Target, a Leptospira OmpA family protein (possibly a single domain): MLASLEGKRFQIEGHTDDTPTGIKGYTNWELASSRALNVLHTMIKAGMPEERISAASMGASRPALPNTSPENRSANRRIEIVIVPDLTNLPGMEELKKYSN

Starting binder, a nanobody of 120 residues: QVQLQESGGGLVQPGGSLRLSCAASGSIVSDNIMGWYRQTPGNQRELVATISSSGKPDYADSLKGRFTISRENAENTVYLQMNSLKPEDTAIYYCKYWYIAYDYIYPAYWGQGTQVTVSS

The two are predicted to dock like this:
Amino acid sequence: MLASLEGKRFQIEGHTDDTPTGIKGYTNWELASSRALNVLHTMIKAGMPEERISAASMGASRPALPNTSPENRSANRRIEIVIVPDLTNLPGMEELKKYSN
Amino acid sequence: QVQLQESGGGLVQPGGSLRLSCAASGSIVSDNIMGWYRQTPGNQRELVATISSSGKPDYADSLKGRFTISRENAENTVYLQMNSLKPEDTAIYYCKYWYIAYDYIYPAYWGQGTQVTVSS
Repeated sequence: MLASLEGKRFQIEGHTDDTPTGIKGYTNWELASSRALNVLHTMIKAGMPEERISAASMGASRPALPNTSPENRSANRRIEIVIVPDLTNLPGMEELKKYSN
Repeated sequence: QVQLQESGGGLVQPGGSLRLSCAASGSIVSDNIMGWYRQTPGNQRELVATISSSGKPDYADSLKGRFTISRENAENTVYLQMNSLKPEDTAIYYCKYWYIAYDYIYPAYWGQGTQVTVSS
């Protein structure tokens, strides 16, 4: 398993919709960062090598869809796993499914 | 794995047109989204347009009417027709491919980018 990850890197990108958090000093940058770090920690605990993974926050700055409807805003509240390699065998994927409920 | 190859960029006069292409290859998931973002130096990549595998497009509001996105599913290729180009459209245009693995987890792949320069 780990040999199949050799030479590949993964960035866990946190994203929000354009709705403000409503908390002074805690913007969508902080919220997305916290979510990305939670996913990163879950993947490391499940066996992802630390040298192959990083986390980043995009806040609300890079929507997947325009923030013009509740459905689009929901799609923008997401974690992107930005990779060169195949994701089918990534450690931690099963743990992430638990949080999708 | 998914690889993206962009083409069609170049130098064009104001008011001109370009058509960008992005071909996706590898392990393509049938329900996917492809799209275009653009980036100028010192700025973040901004959404230009997306299109789902069912053919539903979405555009950034500022670009409505000048740019048209389309796709050919048989070849997993997305196109961006850019008309009435302005100097402000000068940027690196990046192809993006992503899909929903489950819930809020989106595996995503980026192309290397293709330069579009609008200058007299």

The site has two parts: the target's R78–I83 strand and its S61–P66 loop. The binder's CDR3 forms backbone hydrogen bonds along the strand and reaches the target's C-terminal stretch, while framework and CDR2 residues meet the loop. Numbering is sequential along each chain, not by an antibody scheme.

All structures are computed, and every effect comes from comparing modelled interfaces, not from measurement. Each round alters the baseline, the best design so far.

## Round 1: position 102

We begin in CDR3 with Y102→R. The tyrosine lies against target M93, L96 and K97 and hydrogen-bonds to the backbone of M93 and K97. Predicted affinity goes down sharply, and the variant cannot be placed reliably. A positive charge probably suits this mix of hydrophobic residues and lysine poorly.

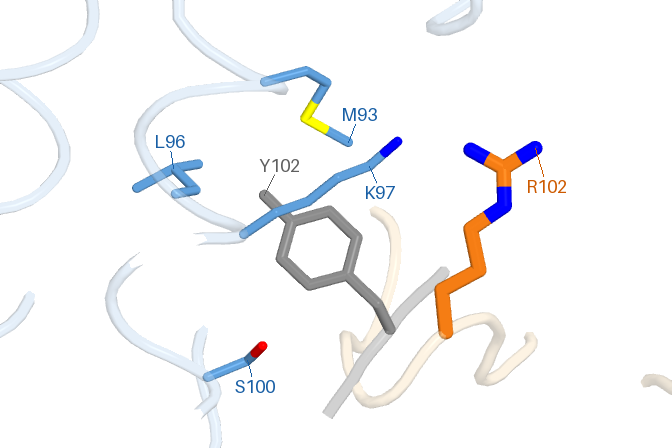
Y102→R overlaid on the baseline pose near target M93, L96 and K97, with the old side chain gray, the new one orange and target residues blue. Each close-up shows one of several predicted models, with close polar atoms joined by dashes; the discussion ignores those that don't recur across predictions.

## Round 2: positions 105 and 108

Next is I105→M/A108→V. Binder I105 touches target I79 and I81, while A108 touches E80 and makes backbone bonds with I81 and I83. Modelled binding is greatly diminished, with no dependable pose. Valine may crowd the paired strands, but the two effects cannot be separated.

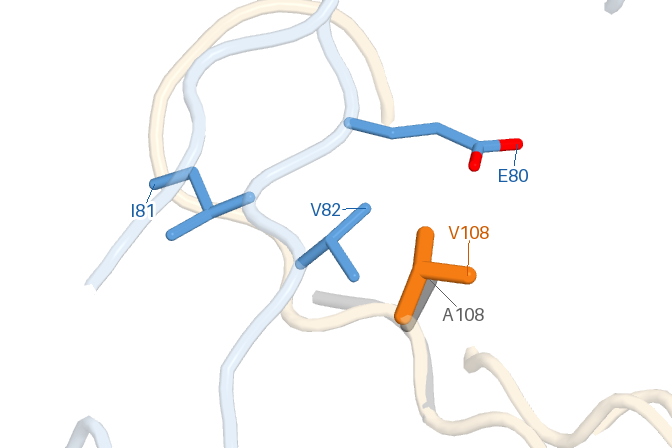
A108→V overlaid on the baseline pose beside target E80, I81 and V82.

## Round 3: position 104

Binder Y104 pairs its backbone with target I79 and rests against I79 and Y99. If Y104→R is introduced, binding is expected to weaken greatly. No convincing complex emerges, perhaps because the aromatic ring is needed to cover these residues.

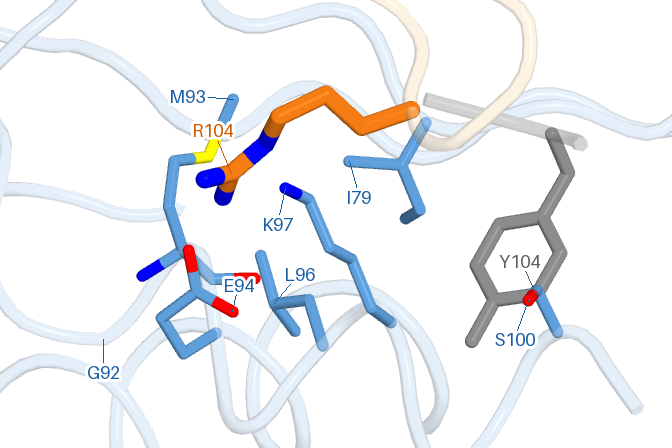
Y104→R overlaid on the baseline pose near target I79, L96 and K97.

## Round 4: position 109

Y109→D replaces a residue that contacts target I83 and V84 and hydrogen-bonds to the P85 backbone. Predicted affinity falls steeply, and the pose is uncertain. A short, charged side chain is probably a poor cover for this nonpolar surface.

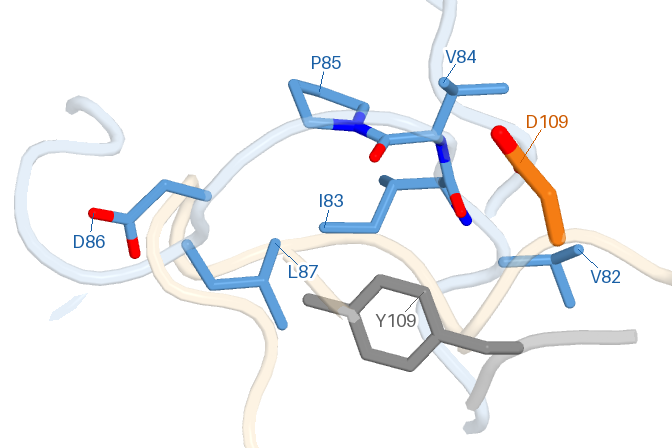
Y109→D overlaid on the baseline pose beside target I83, V84 and P85.

## Round 5: position 105

I105→L moves the branch point of the side chain touching target I79 and I81. Computed binding is diminished, and the placement is unreliable. Since leucine is similarly hydrophobic, shape is the likelier cause.

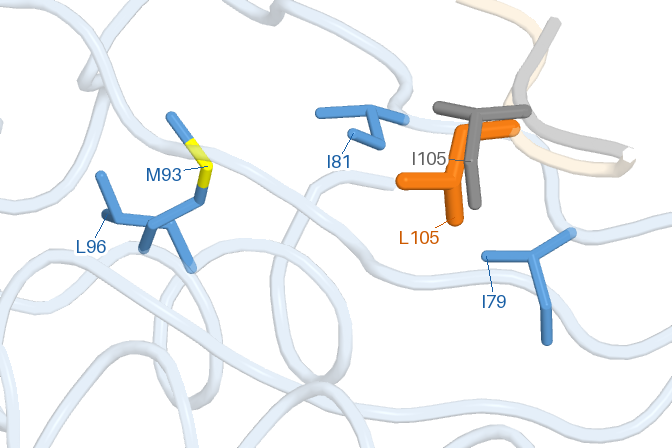
I105→L beside target I79 and I81.

## Round 6: position 104

Y104→I puts an aliphatic group in place of the ring against target I79 and Y99. With this substitution, binding is predicted to weaken greatly, and no trustworthy pose results. Hydrophobicity alone apparently cannot replace tyrosine here.

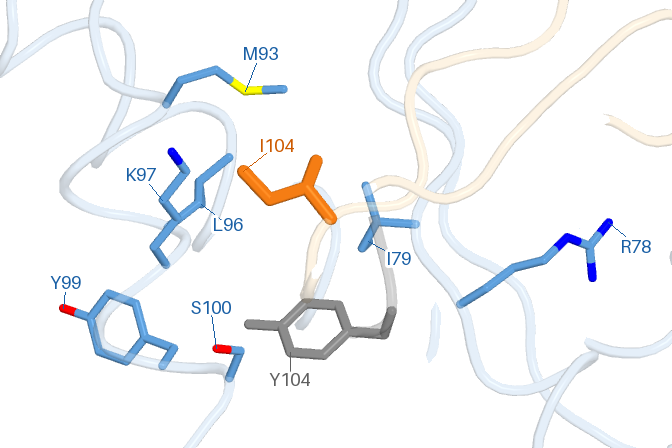
Y104→I overlaid on the baseline pose near target I79 and Y99.

## Round 7: three tyrosines

Y102→H/Y104→H/Y109→N changes the residues facing target M93, I79 and I83, respectively, all in CDR3. Predicted affinity drops sharply, leaving the binder's position in doubt. Smaller, more polar side chains probably bury less hydrophobic surface, though we cannot single one out.

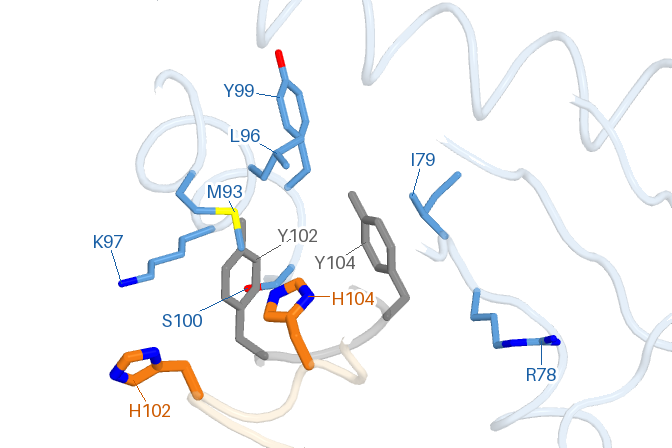
Y102→H/Y104→H overlaid on the baseline pose near target I79, M93, K97 and Y99.

## Round 8: position 50

In CDR2, T50→L enlarges a residue that only grazes target A64 and L65. Modelled binding is much diminished, with no reliable complex. So slight a contact does not explain the loss, although there may be little room for a larger group.

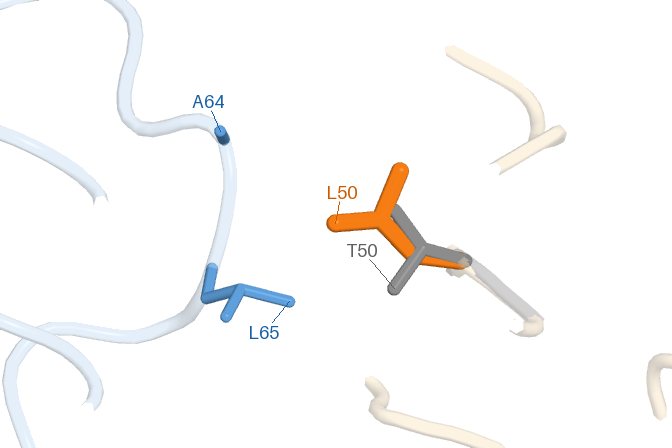
T50→L overlaid on the baseline pose beside target A64 and L65.

## Round 9: positions 58, 106 and 109

Consider D58→N/Y106→G/Y109→F. Binder D58 touches target L65 and P66, and Y109 touches I83 and V84. Y106 lies on R78 and E80 and hydrogen-bonds to the backbone of A75, I79 and I81.

If all three are introduced, binding is expected to weaken greatly. The pose is unresolved. Glycine is a plausible cause, since it removes a ring and loosens the strand, but it is not tested alone.

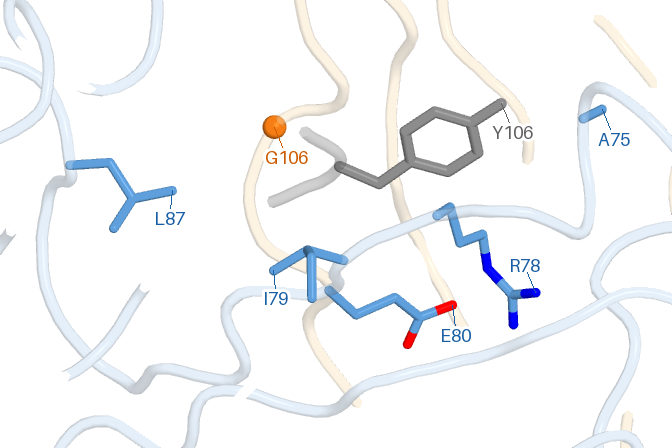
Y106→G overlaid on the baseline pose beside target A75, R78 and E80.

## Round 10: positions 105 and 107

In I105→M/P107→I, the original isoleucine contacts target I79 and I81, and the proline contacts L87. Predicted affinity goes up, and both substitutions enter the baseline.

Binder M105 keeps the I79 and I81 contacts, and I107 now sits against I81 and I83. Elsewhere, binder Q1 loses its contact with target P85, and Y102 its packing against M93 and K97. Isoleucine favors strands and supplies the backbone NH that proline lacks, which may help, but the gain belongs to the pair.

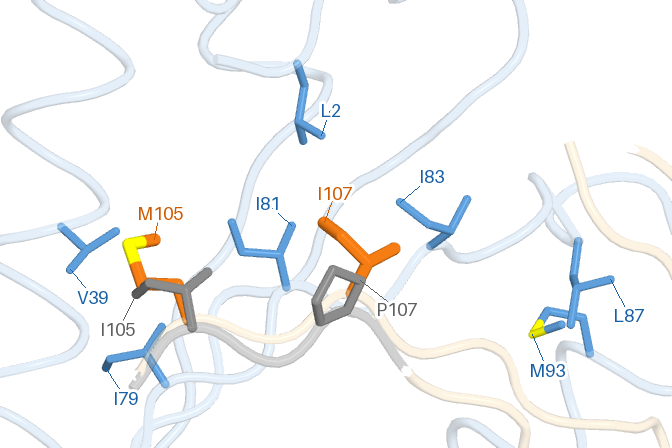
I105→M/P107→I near target I79, I81, I83 and L87.

## Round 11: positions 50, 58 and 109

T50→M/D58→S/Y109→L alters two residues beside the target's A64–P66 segment, along with the tyrosine on target I83. Computed binding is greatly diminished, and no pose is credible. Added bulk at 50 or the lost ring at 109 could contribute.

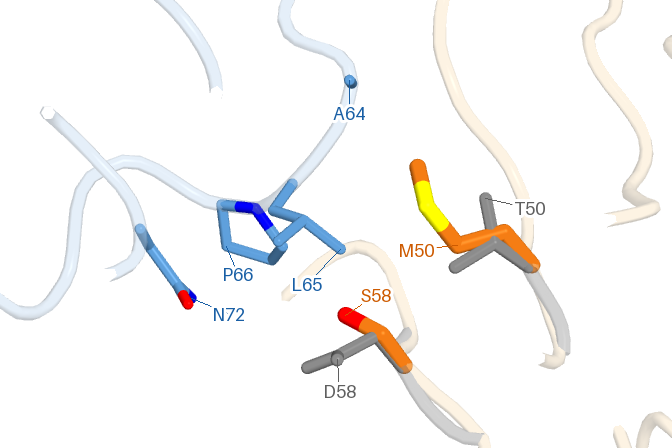
T50→M/D58→S overlaid on the baseline pose near target A64, L65 and P66.

## Round 12: positions 58, 59 and 109

Binder D58 contacts target L65 and P66, Y59 brushes P66, and Y109 covers I83. If D58→N/Y59→K/Y109→R is introduced, binding is predicted to weaken.

The binder shifts. N58 hydrogen-bonds to target N72, while K59 and R109 find no lasting partner. Binder W98 gains contacts with target A75, and Y37 bonds to the A64 backbone, but Y37 loses R62 and P63, and Q44 loses S61. The new contacts apparently do not repay the old.

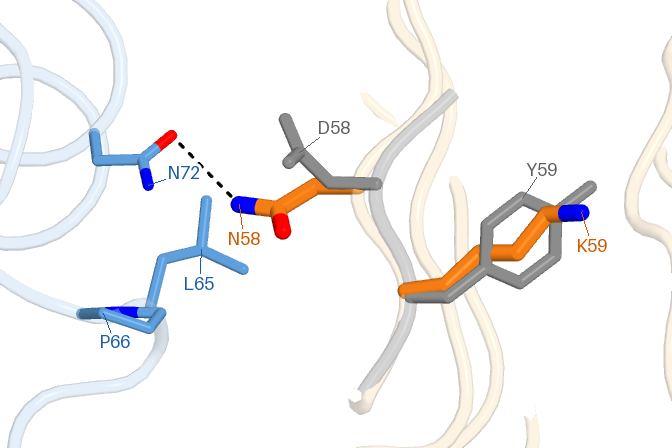
D58→N/Y59→K near target L65, P66 and N72, with the old binder overlaid on the new pose.

## Round 13: positions 107 and 108

I107→V/A108→L shortens the side chain on target I81 and I83 and enlarges its neighbor, whose backbone bonds to both. Predicted affinity goes down sharply, without a dependable pose. Lost coverage at 107 and crowding at 108 are both plausible.

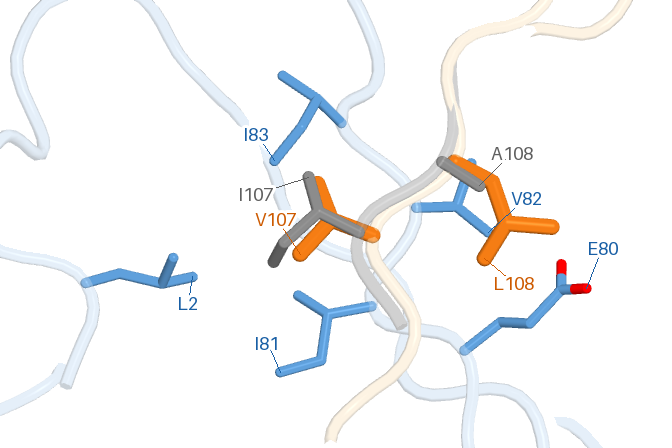
I107→V/A108→L overlaid on the baseline pose along target E80 to I83.

## Round 14: position 59

Y59→R changes a CDR2 residue at the fringe of the site, just reaching target P66. Modelled binding is enhanced, and R59 joins the baseline. Arginine touches P66 just as lightly, so the contacts do not explain the gain.

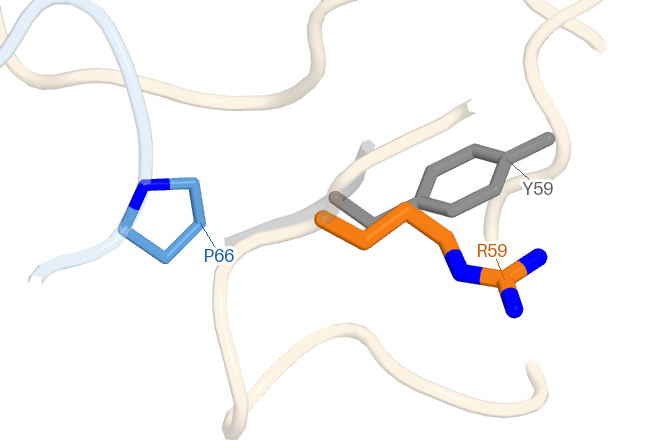
Y59→R beside target P66.

## Round 15: positions 59 and 108

Binder R59 grazes target P66, while A108 touches V82 and pairs with I81 and I83. If R59→Y/A108→V is introduced, binding is expected to weaken.

Y59 remains peripheral. V108 keeps the backbone bonds and adds a contact with target E80, but binder Y106 loses E80, and Y37 and R45 lose R62. Valine may nudge its neighbors aside, although undoing round 14 could itself account for the decline.

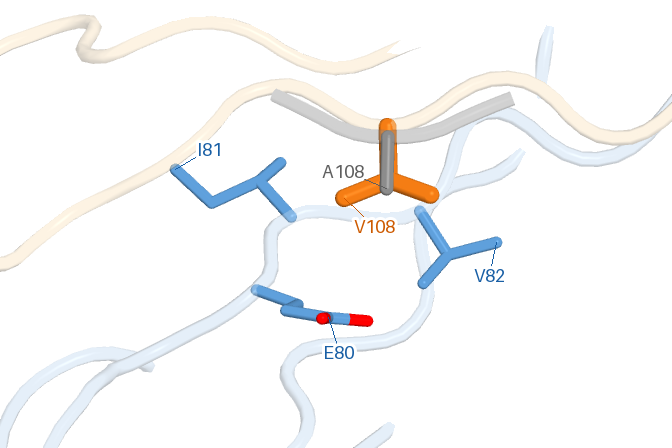
A108→V beside target E80, I81 and V82.

## Round 16: positions 59, 98 and 101

In R59→Y/W98→S/A101→L, the arginine skims target P66, the tryptophan rests on A64, and the alanine has no stable partner. Predicted affinity goes up, and this variant becomes the baseline.

Y59 still skims P66, S98 makes no steady contact, and L101 just reaches target I81. Binder R45 and W110 lose target R62, and Y106 loses E80. These contacts do not explain the gain. Since restoring Y59 alone would undo an improvement, the two CDR3 substitutions seem jointly responsible, perhaps through the loop's shape.

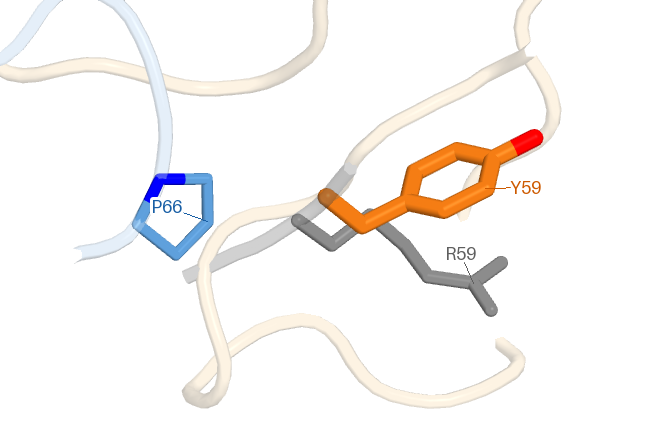
R59→Y beside target P66.

## Round 17: position 107

I107→P restores proline where isoleucine lies against target I81 and I83. Computed binding is greatly diminished. Proline hardly reaches either residue, and although binder Y106 regains target E80, that does not compensate. This single change supports the inference that I107 matters for covering the hydrophobic strand.

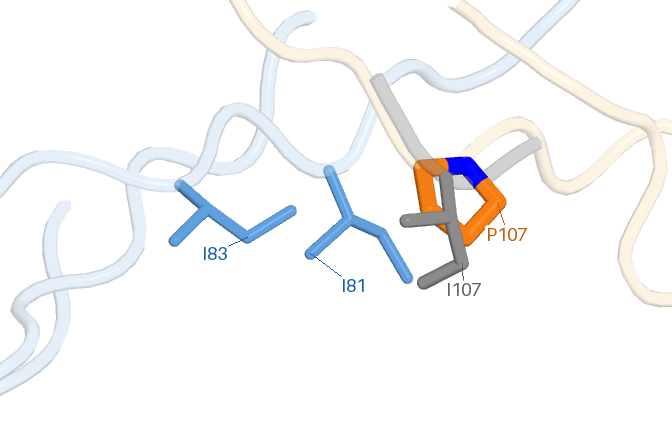
I107→P beside target I81 and I83.

## Round 18: positions 50, 107 and 108

Binder T50 lightly touches target A64 and L65, I107 contacts I81 and I83, and A108 lies along E80 to I83. If T50→F/I107→L/A108→I is introduced, binding is predicted to weaken greatly.

Each new residue gains contact: F50 with target L65, L107 with L2, and I108 with I81. However, binder Y37 loses target R62 and P63, and Q44 exchanges its S61 hydrogen bond for one with R62. The added bulk may pry the framework from its seat.

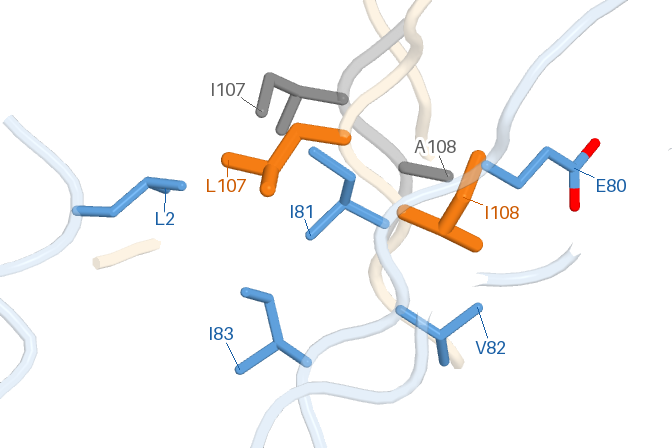
I107→L/A108→I near target L2 and E80 to I83.

## Round 19: position 106

Y106→D replaces a residue that lies against target R78 and pairs its backbone with I79 and I81. Predicted affinity falls steeply, and the variant has no reliable pose. Aspartate might attract R78, but it removes the ring, favors strands less and sits near the acidic E80.

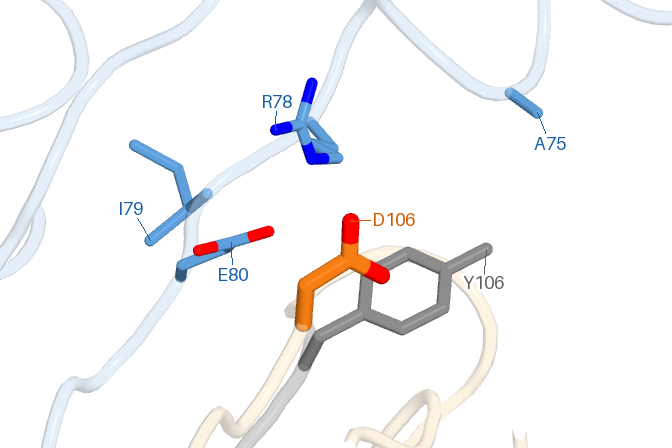
Y106→D overlaid on the baseline pose beside target R78, I79 and E80.

## What the predictions favor

The best design comes from round 16 and carries W98→S/A101→L/I105→M/P107→I, with tyrosine back at 59. It is predicted to bind far better than the start, and its modelled interface is moderately confident.

Final binder: QVQLQESGGGLVQPGGSLRLSCAASGSIVSDNIMGWYRQTPGNQRELVATISSSGKPDYADSLKGRFTISRENAENTVYLQMNSLKPEDTAIYYCKYSYILYDYMYIAYWGQGTQVTVSS

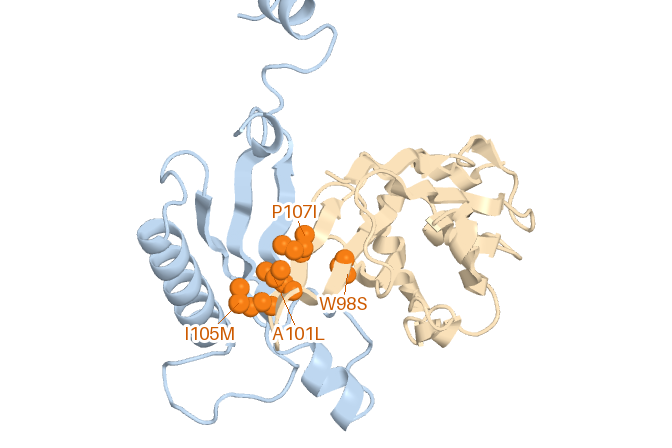
The final complex, with the target pale blue, the binder pale orange and side chains that differ from the start as orange spheres.

The predictions favor a CDR3 that extends the target's sheet, with binder residues 104, 106 and 108 making backbone bonds to target I79, I81 and I83. Hydrophobic side chains cover those three isoleucines: methionine at 105 and, with stronger evidence, isoleucine at 107. Tyrosine is favored at 104 on target I79, at 106 on R78 and at 109 on I83. Binder K96 adds a salt bridge to target E80.

At the target's loop, the favored arrangement keeps binder Y37 on R62 and P63, Q44 bonded to S61, and L47 and D58 against L65. Serine at 98 and leucine at 101 are favored as a pair.

Avoid proline at 107 and charged replacements for the tyrosines at 102, 104, 106 and 109. Keep 50 and 108 small: every variant enlarging either is predicted to bind more weakly, though 108 is never changed alone. Extra contacts are no assurance of better predicted binding when the framework loses its hold on the loop.